The starting design is a 68-residue helical minibinder, and the model cannot say with confidence where it sits on its target, the UPF0235 protein GTO63_10360 from Chloroflexota.

The target sequence is: MESKPGDSISFHDRERDPSGAEEDAAVFTVRVVPRASSNVIVGMDGEMLKVKVTASPKKGEANHALVKLLAKVLGVRKNQVEILSGHTARRKVVRVEGLRKSAVLQRIHDQ

The starting binder is: SYDESLLIMIAAADIYILGIENGSPDLELLKTAKYIFKSLFYYLKKQGYEEEVKEEFDEDAFNKVILQ

Co-folded model of the target and the binder:
């Protein structure tokens, strides 16, 4: 029994098996600094992950670089990383499938 | 509040810009997103947050929503 609490109204009991991998996902806020000197996850600033990318902010280049960097650091495929909101802003909401938020934070800490 | 207004602006900009780029057929949604973005920007500008808000967006994207 992983970190899943008993909840009275969750859909997850019906949609997925209780295995952690299928139901694990992390949603967190990222602040992206484009046109930086390197592609690096700087760390957490409160609840927000600060990330630098060398890519330009134009035409989704920074978004693509962000997804690629997160996938690499977190050890997931790029299609497991999705920007939910903020495609045209520095502050973005990101979803990573296959990892709980605690696992994401640990992997960022260990990088 | 500032954070709530900014989050709504961010979502509205996504709707508008991605809709324009992808050729969305829902023109009324795009008009609404643009209107919401503009209204909240000018509200926050009157509160003294113009520079802070503009820094949250790519300049080209911001101008596309504001100027159109």
């Amino acid at each position: 029994m992983e970190s899943k609490p008993g909840d009275s109204i969750s859909f997850h009991d019906r949609e997925r098996d209780p295995s952690g991998a299928e139901e694990d996902a992390a949603v967190f806020t990222v602040r992206v600094v484009p046109r930086a000197s390197s592609n690096v996850i700087v760390g957490m600033d409160g609840e927000m992950l600060k990330v630098k990318v060398t890519a330009s902010p134009k035409k989704g280049e920074a978004n693509h670089a962000l997804v690629k960097l997160l996938a690499k650091v977190l050890g997931v495929r790029k299609n497991q990383v999705e920007i939910l909101s903020g495609h045209t802003a520095r502050r973005k909401v990101v979803r990573v499938e296959g990892l709980r938020k605690s696992a994401v934070l640990q992997r960022i800490h260990d990088q | 509040s500032y954070d709530e207004s900014l989050l709504i602006m961010i979502a509205a900009a996504d709707i508008y810009i991605l809709g324009i780029e992808n050729g969305s057929p829902d023109l009324e949604l795009l008009k609404t997103a643009k209107y919401i973005f503009k209204s909240l920007f000018y509200y926050l500008k009157k509160q003294g947050y113009e520079e802070e808000v503009k820094e949250e967006f790519d300049e080209d994207a911001f101008n596309k929503v504001i100027l159109q």

Every structure and effect described here is computed, and none has been confirmed by experiment. Each mutant is built from, and compared with, the best design so far, which I call the current lead. At the outset that is the starting design.

The binder with F57R is predicted to underperform the current lead. This substitution trades an aromatic ring in a binder loop for a long, positively charged side chain. Neither version has a reliable placement on the target, so no particular contact can be blamed, and the binder keeps F57.

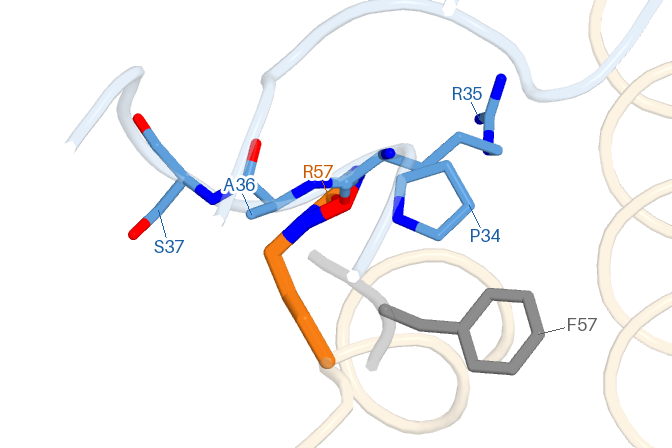
F57R is shown near target P34, R35, A36 and S37, with the old binder laid onto the new pose, the old side chain gray, the new one orange and target residues blue. In every panel, a dashed line is a polar contact in that particular model; the description keeps to bonds found in a majority of the models.

The model suggests that A11S leaves affinity for the target lower than before. The position lies in the binder's first helix, and serine is more polar and less helix-friendly than alanine. A less stable helix is one possible cause, but with the docking uncertain before and after, that is only a guess. Alanine stays.

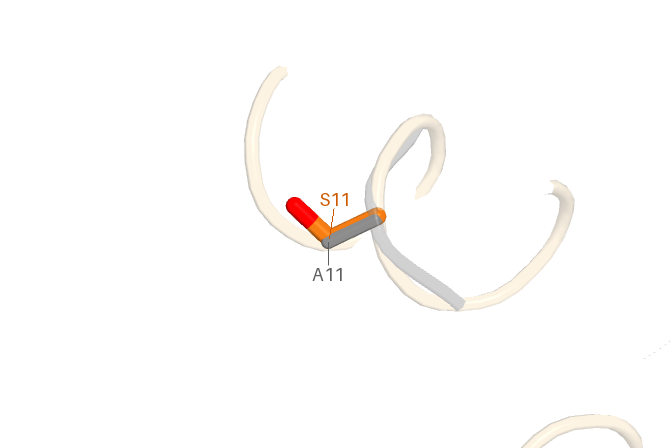
A11S is shown with the old binder laid onto the new pose and no target residue near enough to draw.

The binder bearing A13H is expected to stick to the target worse than the current lead. Here another small residue in helix 1 gives way to a bulkier, polar ring. The model again finds no convincing way to dock either design, so contacts offer no explanation, and the substitution is dropped.

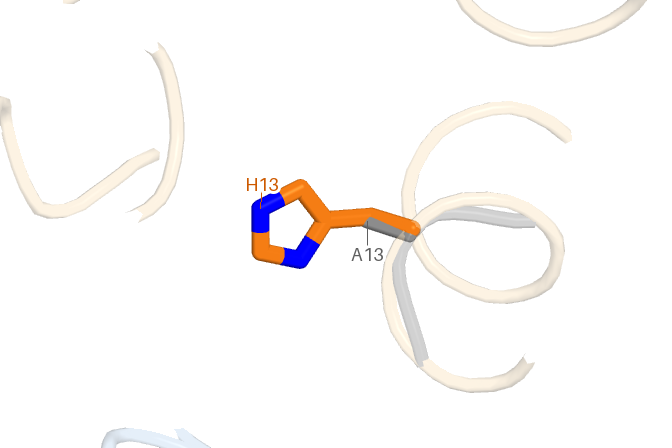
A13H is shown with the old binder superimposed on the new pose, without any target residue in drawing range.

The D58S mutant roughly matches the current lead in predicted binding. It removes a negative charge from a binder loop while keeping a short polar side chain. The complex remains undefined, which means the tie says little about what this position could do in an interface. With no gain, the lead retains D58.

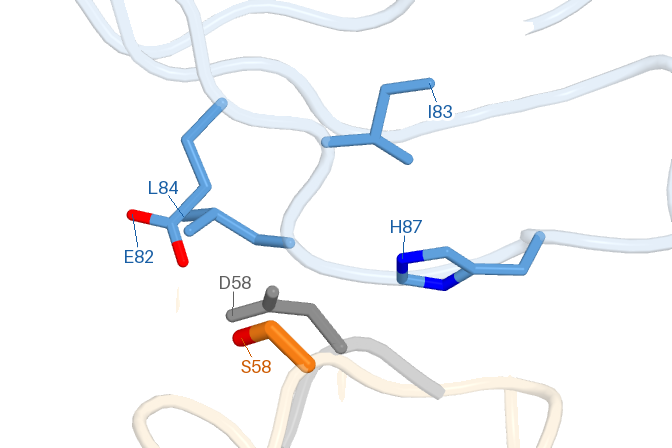
D58S is shown near target E82, I83, L84 and H87, with the old binder laid onto the new pose.

According to the model, L18R lowers affinity. A hydrophobic side chain on helix 1 becomes a charged one, which could affect either the binder's own packing or its fit to the target. Without a dependable pose I cannot separate those possibilities, and leucine is kept.

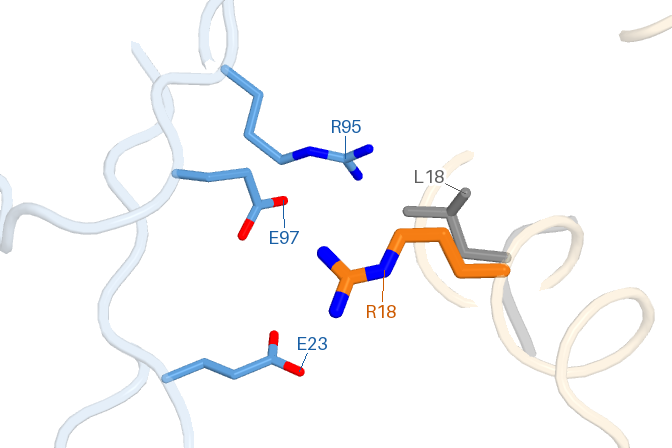
L18R is shown near target E23, R95 and E97, with the old binder superimposed on the new pose.

The binder bearing I17L is predicted to hold the target less well than the current lead. Isoleucine and leucine are the same size and differ in where they branch, so this is a conservative change to helix 1. There is still no trustworthy interface to interpret, and the starting design remains the lead.

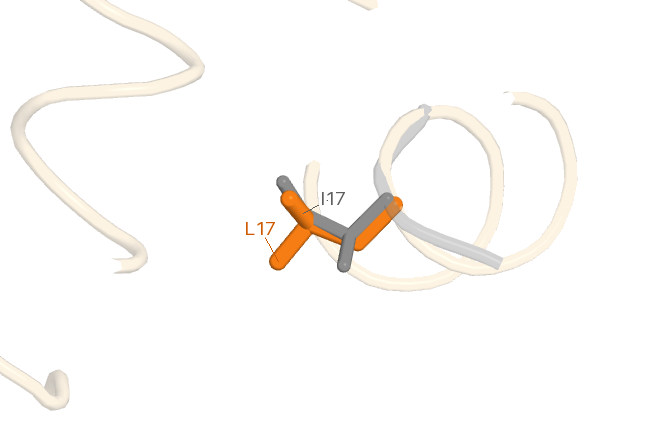
I17L is shown with the old binder laid onto the new pose and no target residue close enough to appear.

The binder with D3E is predicted to outbind the current lead. With aspartate at this position near the start of helix 1, the placement is uncertain. With glutamate, the model settles on a pose in which binder E3 forms a salt bridge with R91, on a strand of the target. The charge is unchanged, so the likely advantage is reach, since an extra methylene can bring the carboxylate closer to the arginine. D3E is carried forward, and there is now an interface to reason from.

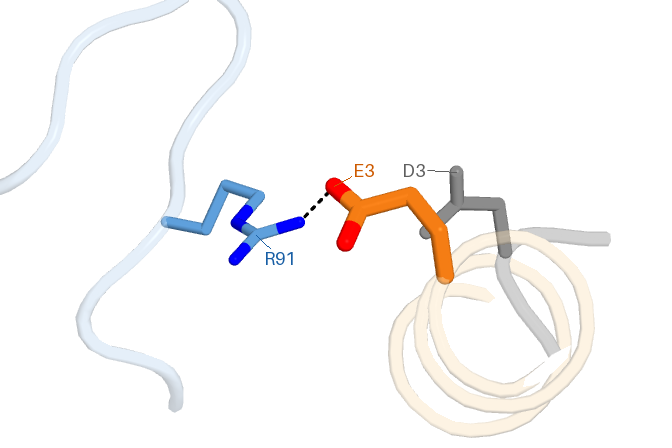
D3E is shown beside target R91.

The model suggests that E56R leaves affinity far lower than before. In the lead, E56 on the binder's third helix forms salt bridges with target R31 and R91. It also hydrogen bonds to the backbone of target R91, while its own backbone pairs with that of target R90. The mutant loses the defined pose altogether. Reversing the charge would put an arginine among arginines, so repulsion in place of attraction is the natural reading. The lead is unchanged.

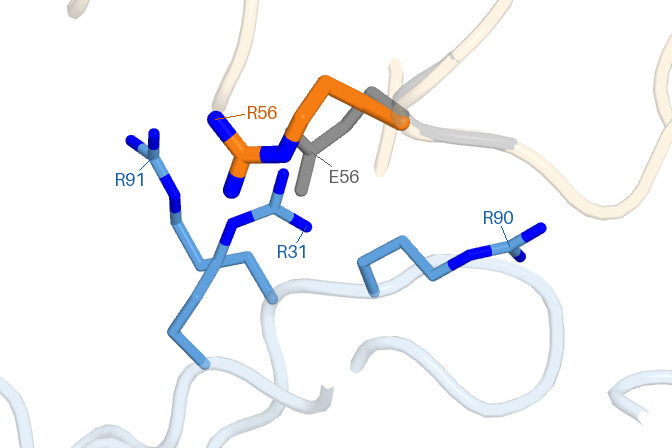
E56R is shown with target R31, R90 and R91, the mutant laid onto the earlier design's pose.

The mutant combining D14N, L18S and A61L is expected to stick far worse than the current lead. Beforehand, binder D14 on helix 1 lies against target S85 and G86, and hydrogen bonds to the backbone of target G86 and H87 as well as to the H87 side chain. Binder L18 rests on that same histidine, and binder A61, in helix 4, touches target T88.

After the substitutions, the model can no longer place the binder reliably. Each is a plausible culprit: asparagine removes a charge suited to backbone NH groups, serine removes hydrophobic surface, and leucine adds bulk where alanine fits. Because they arrive together, none can be singled out, and all are discarded.

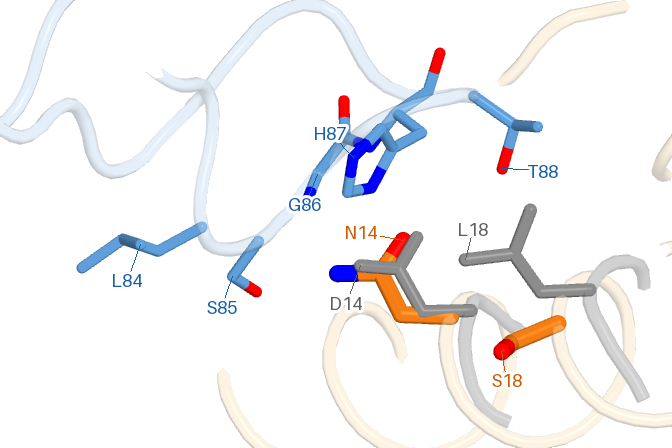
D14N and L18S are shown with target L84 through T88, the mutant laid onto the earlier design's pose.

The binder with E3M falls far short of the current lead in the prediction. Methionine is long and flexible, but it cannot replace the salt bridge from binder E3 to target R91, and the docking becomes uncertain. Taken with the original aspartate, this suggests that position 3 needs both charge and length at this stage, since aspartate offers only the first and methionine only the second. E3 stays.

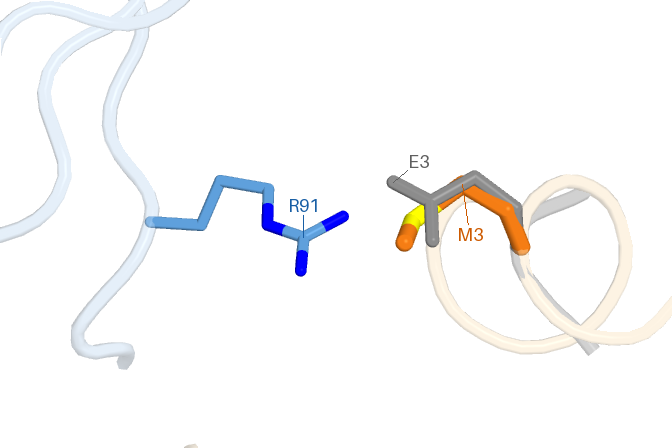
E3M is shown beside target R91, with the mutant placed on the earlier design's pose.

The model puts affinity far lower when D14N, E56N and D58L are made together. All of these remove an acid from the binder. In the lead, D14 holds the target loop at G86 and H87, and E56 pairs with target R31 and R91. Binder D58 forms a salt bridge with target R90, sits against target P57 and T88, and shares a backbone hydrogen bond with that threonine.

No clear pose survives. Stripping so much negative charge from a face that meets several arginines is a likely reason, although the cost of each substitution is unknown. D14N has now appeared in two losing combinations, neither of which tests it alone. The lead keeps its acids.

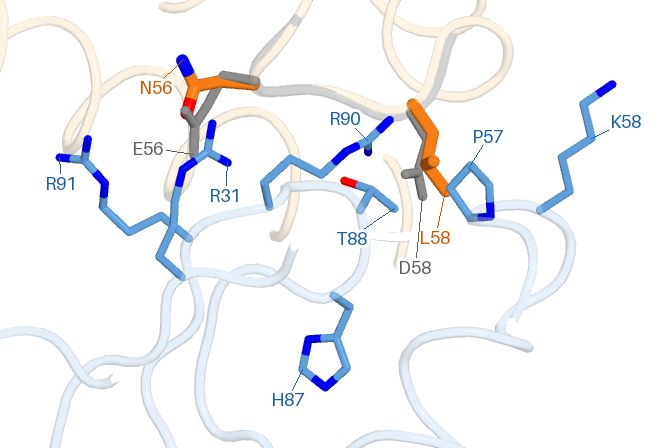
E56N and D58L are shown with target residues including R31, P57, T88, R90 and R91, the mutant laid onto the earlier design's pose.

The binder bearing D14E is predicted to stick less well than the current lead. The charge is preserved, yet the close fit of binder D14 against target S85, G86 and H87 gives way to an unresolved complex. Hydrogen bonds to a backbone are demanding about distance and angle, because the donors cannot swing around as an arginine side chain can. Glutamate probably overshoots the spot that aspartate reaches, and D14 is retained.

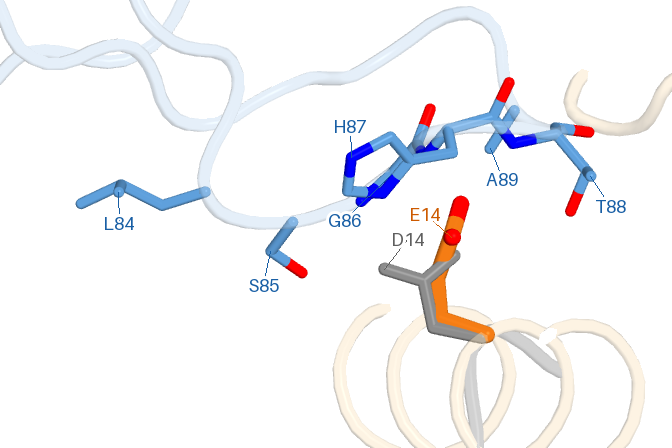
D14E is shown with target L84 through A89, the mutant superimposed on the earlier design's pose.

The L7S mutant is predicted to underperform the current lead by a wide margin. Binder L7, in helix 1, only grazes target R91, yet with serine there the model loses track of the pose. So slight a contact does not explain so large a drop. The leucine may support the binder's own fold and keep helix 1 in position, though that is an inference. It remains in the lead.

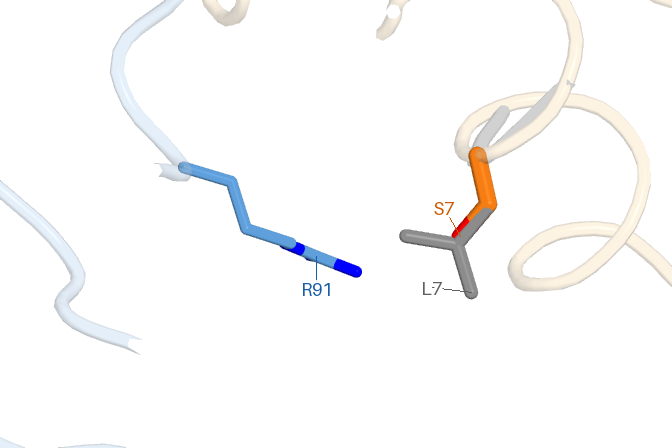
L7S is shown near target R91, with the mutant laid onto the earlier design's pose.

The model suggests that D58E leaves affinity far higher than before. Like the aspartate, the new glutamate in this binder loop lies against target P57 and T88 and keeps the backbone hydrogen bond with T88. Its salt bridge to target R90 actually disappears, while the backbone of binder E55 gains a hydrogen bond to that arginine.

The longer side chain may let this stretch of the binder settle more comfortably while staying acidic, but the contacts alone do not account for the size of the gain. D58E joins D3E in the lead.

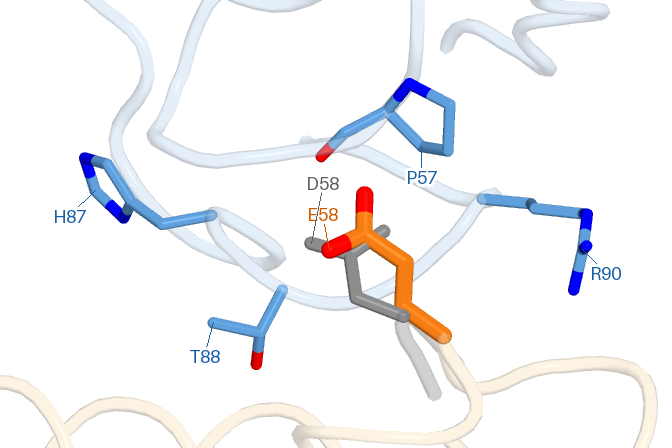
D58E is shown with target P57, H87, T88 and R90.

The binder bearing I10V is expected to grip the target less well than the current lead. Both side chains reach from helix 1 to target A89, and the mutant even gains a salt bridge elsewhere, between binder E21 and target K59. Valine is one carbon smaller, so it may fill the space against the target loop less completely. An added salt bridge evidently does not guarantee a better prediction, and I10 stays.

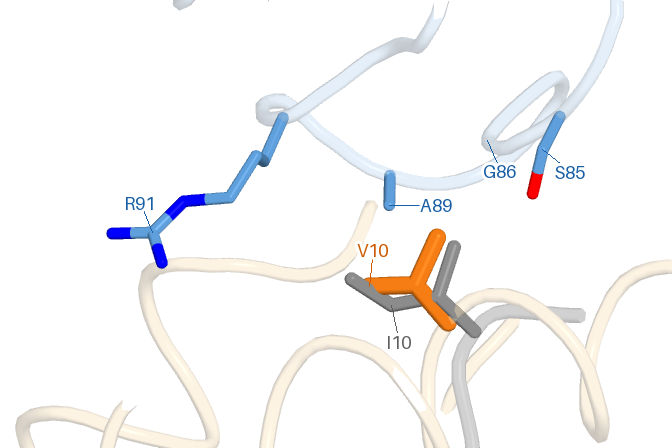
I10V is shown with target S85, G86, A89 and R91.

The binder with I17L, E56D and F57W together outbinds the current lead in the model. Each position keeps its role. Binder L17 rests on target T88, as the isoleucine does. Binder D56 preserves the salt bridges to target R31 and R91 and the backbone pairing with target R90. Binder W57, like the phenylalanine, covers target A89 and hydrogen bonds through its backbone to target R90.

The differences appear around them. Binder D14 gains a hydrogen bond to target T88, binder L18 now touches that threonine, and the backbone of binder E55 gains a hydrogen bond to target R31. Meanwhile, binder E58 gives up both its packing and its backbone hydrogen bond with target T88.

This looks like a modest reseating that brings helix 1 closer to the threonine, and no single substitution can take the credit. I17L loses on its own in the starting design, so here it may either suit the new context or be offset by its companions. All three are carried forward.

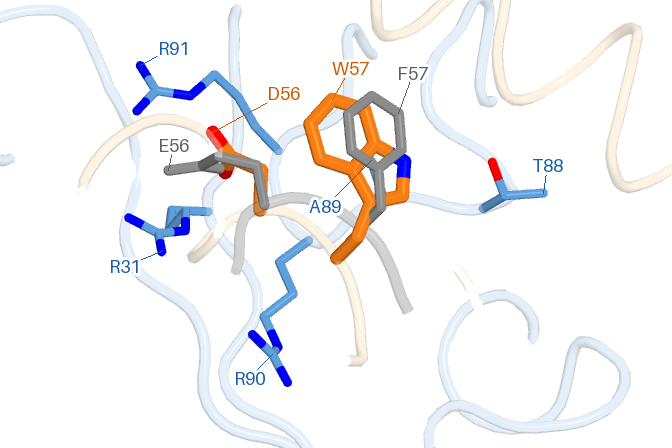
E56D and F57W are shown with target R31, T88, A89, R90 and R91.

The model indicates that L6I raises affinity. Either residue at this helix 1 position leans on target R91, whose long side chain offers nonpolar surface as well as charge. With isoleucine, binder I10 also meets target G86, and binder D56 adds packing against target R91. The change in branching seems to tighten the surrounding fit, and this mutant becomes the lead.

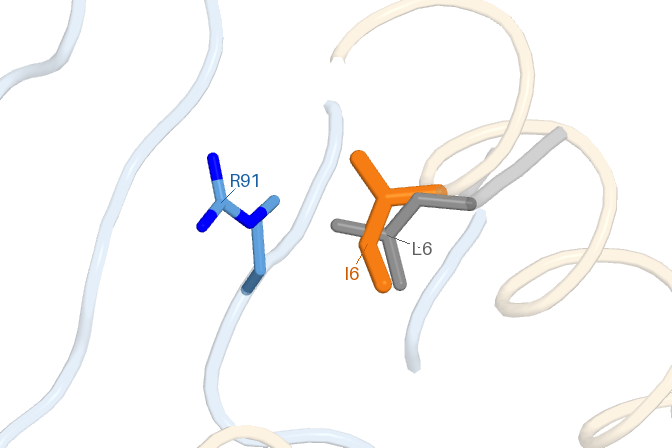
L6I is shown beside target R91.

The binder bearing D56K is predicted to stick far worse than the current lead. Binder D56 bridges to target R31 and R91, nestles against the latter and pairs with the backbone of target R90, whereas lysine leaves the model without a credible pose. This echoes E56R. Both acids are compatible with the interface and both basic residues undo it, which points to charge as the main requirement here. D56 is kept.

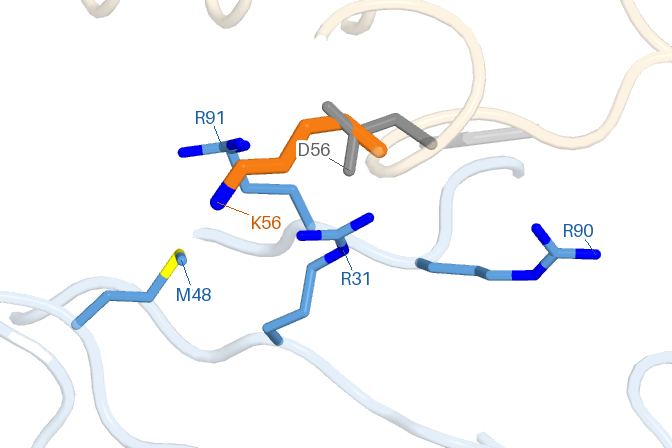
D56K is shown with target R31, M48, R90 and R91, the mutant laid onto the earlier design's pose.

The best design overall is therefore the one carrying D3E, L6I, I17L, E56D, F57W and D58E. It is predicted to bind far better than the starting design, and the model is confident about its interface.

Its sequence is: SYEESILIMIAAADIYLLGIENGSPDLELLKTAKYIFKSLFYYLKKQGYEEEVKEDWEEDAFNKVILQ

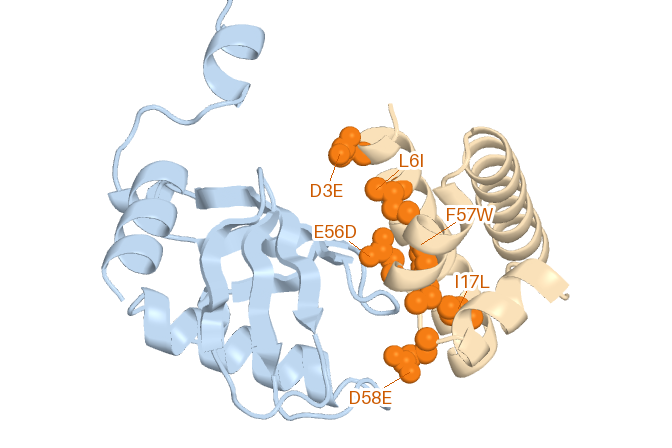
The whole final complex is shown with the target pale blue, the binder pale orange and the side chains that differ from the start as orange spheres.

What the predictions favor against this target is a binder that covers the target loop from G86 to R90 and offers acids to the arginines in and around it. On helix 1, that means a short aspartate at position 14, hydrogen bonded to the backbone of target G86, H87 and T88 and to the histidine and threonine side chains. Hydrophobic residues flank it: binder I6 against target R91, binder I10 across target S85, G86, A89 and R91, binder L17 on target T88, and binder L18 on target H87 and T88.

The other half of the interface comes from binder positions 55 to 58, where the favored pattern is acids around an aromatic residue. In the final model, binder E55 pairs with target R31, binder D56 with target R31 and R91, and binder E58 with target R35 and R90, while binder W57 lies on target A89. Glutamate is also preferred at binder position 3, where it first brings a defined pose, although it is not among the final contacts.

The predictions argue against a positive charge at binder position 56, against removing the interface acids, and against shrinking binder L7 or I10. They also treat aspartate and glutamate as distinct choices, favoring the longer acid at positions 3 and 58 and the shorter one at position 14, where the binder meets the target's backbone.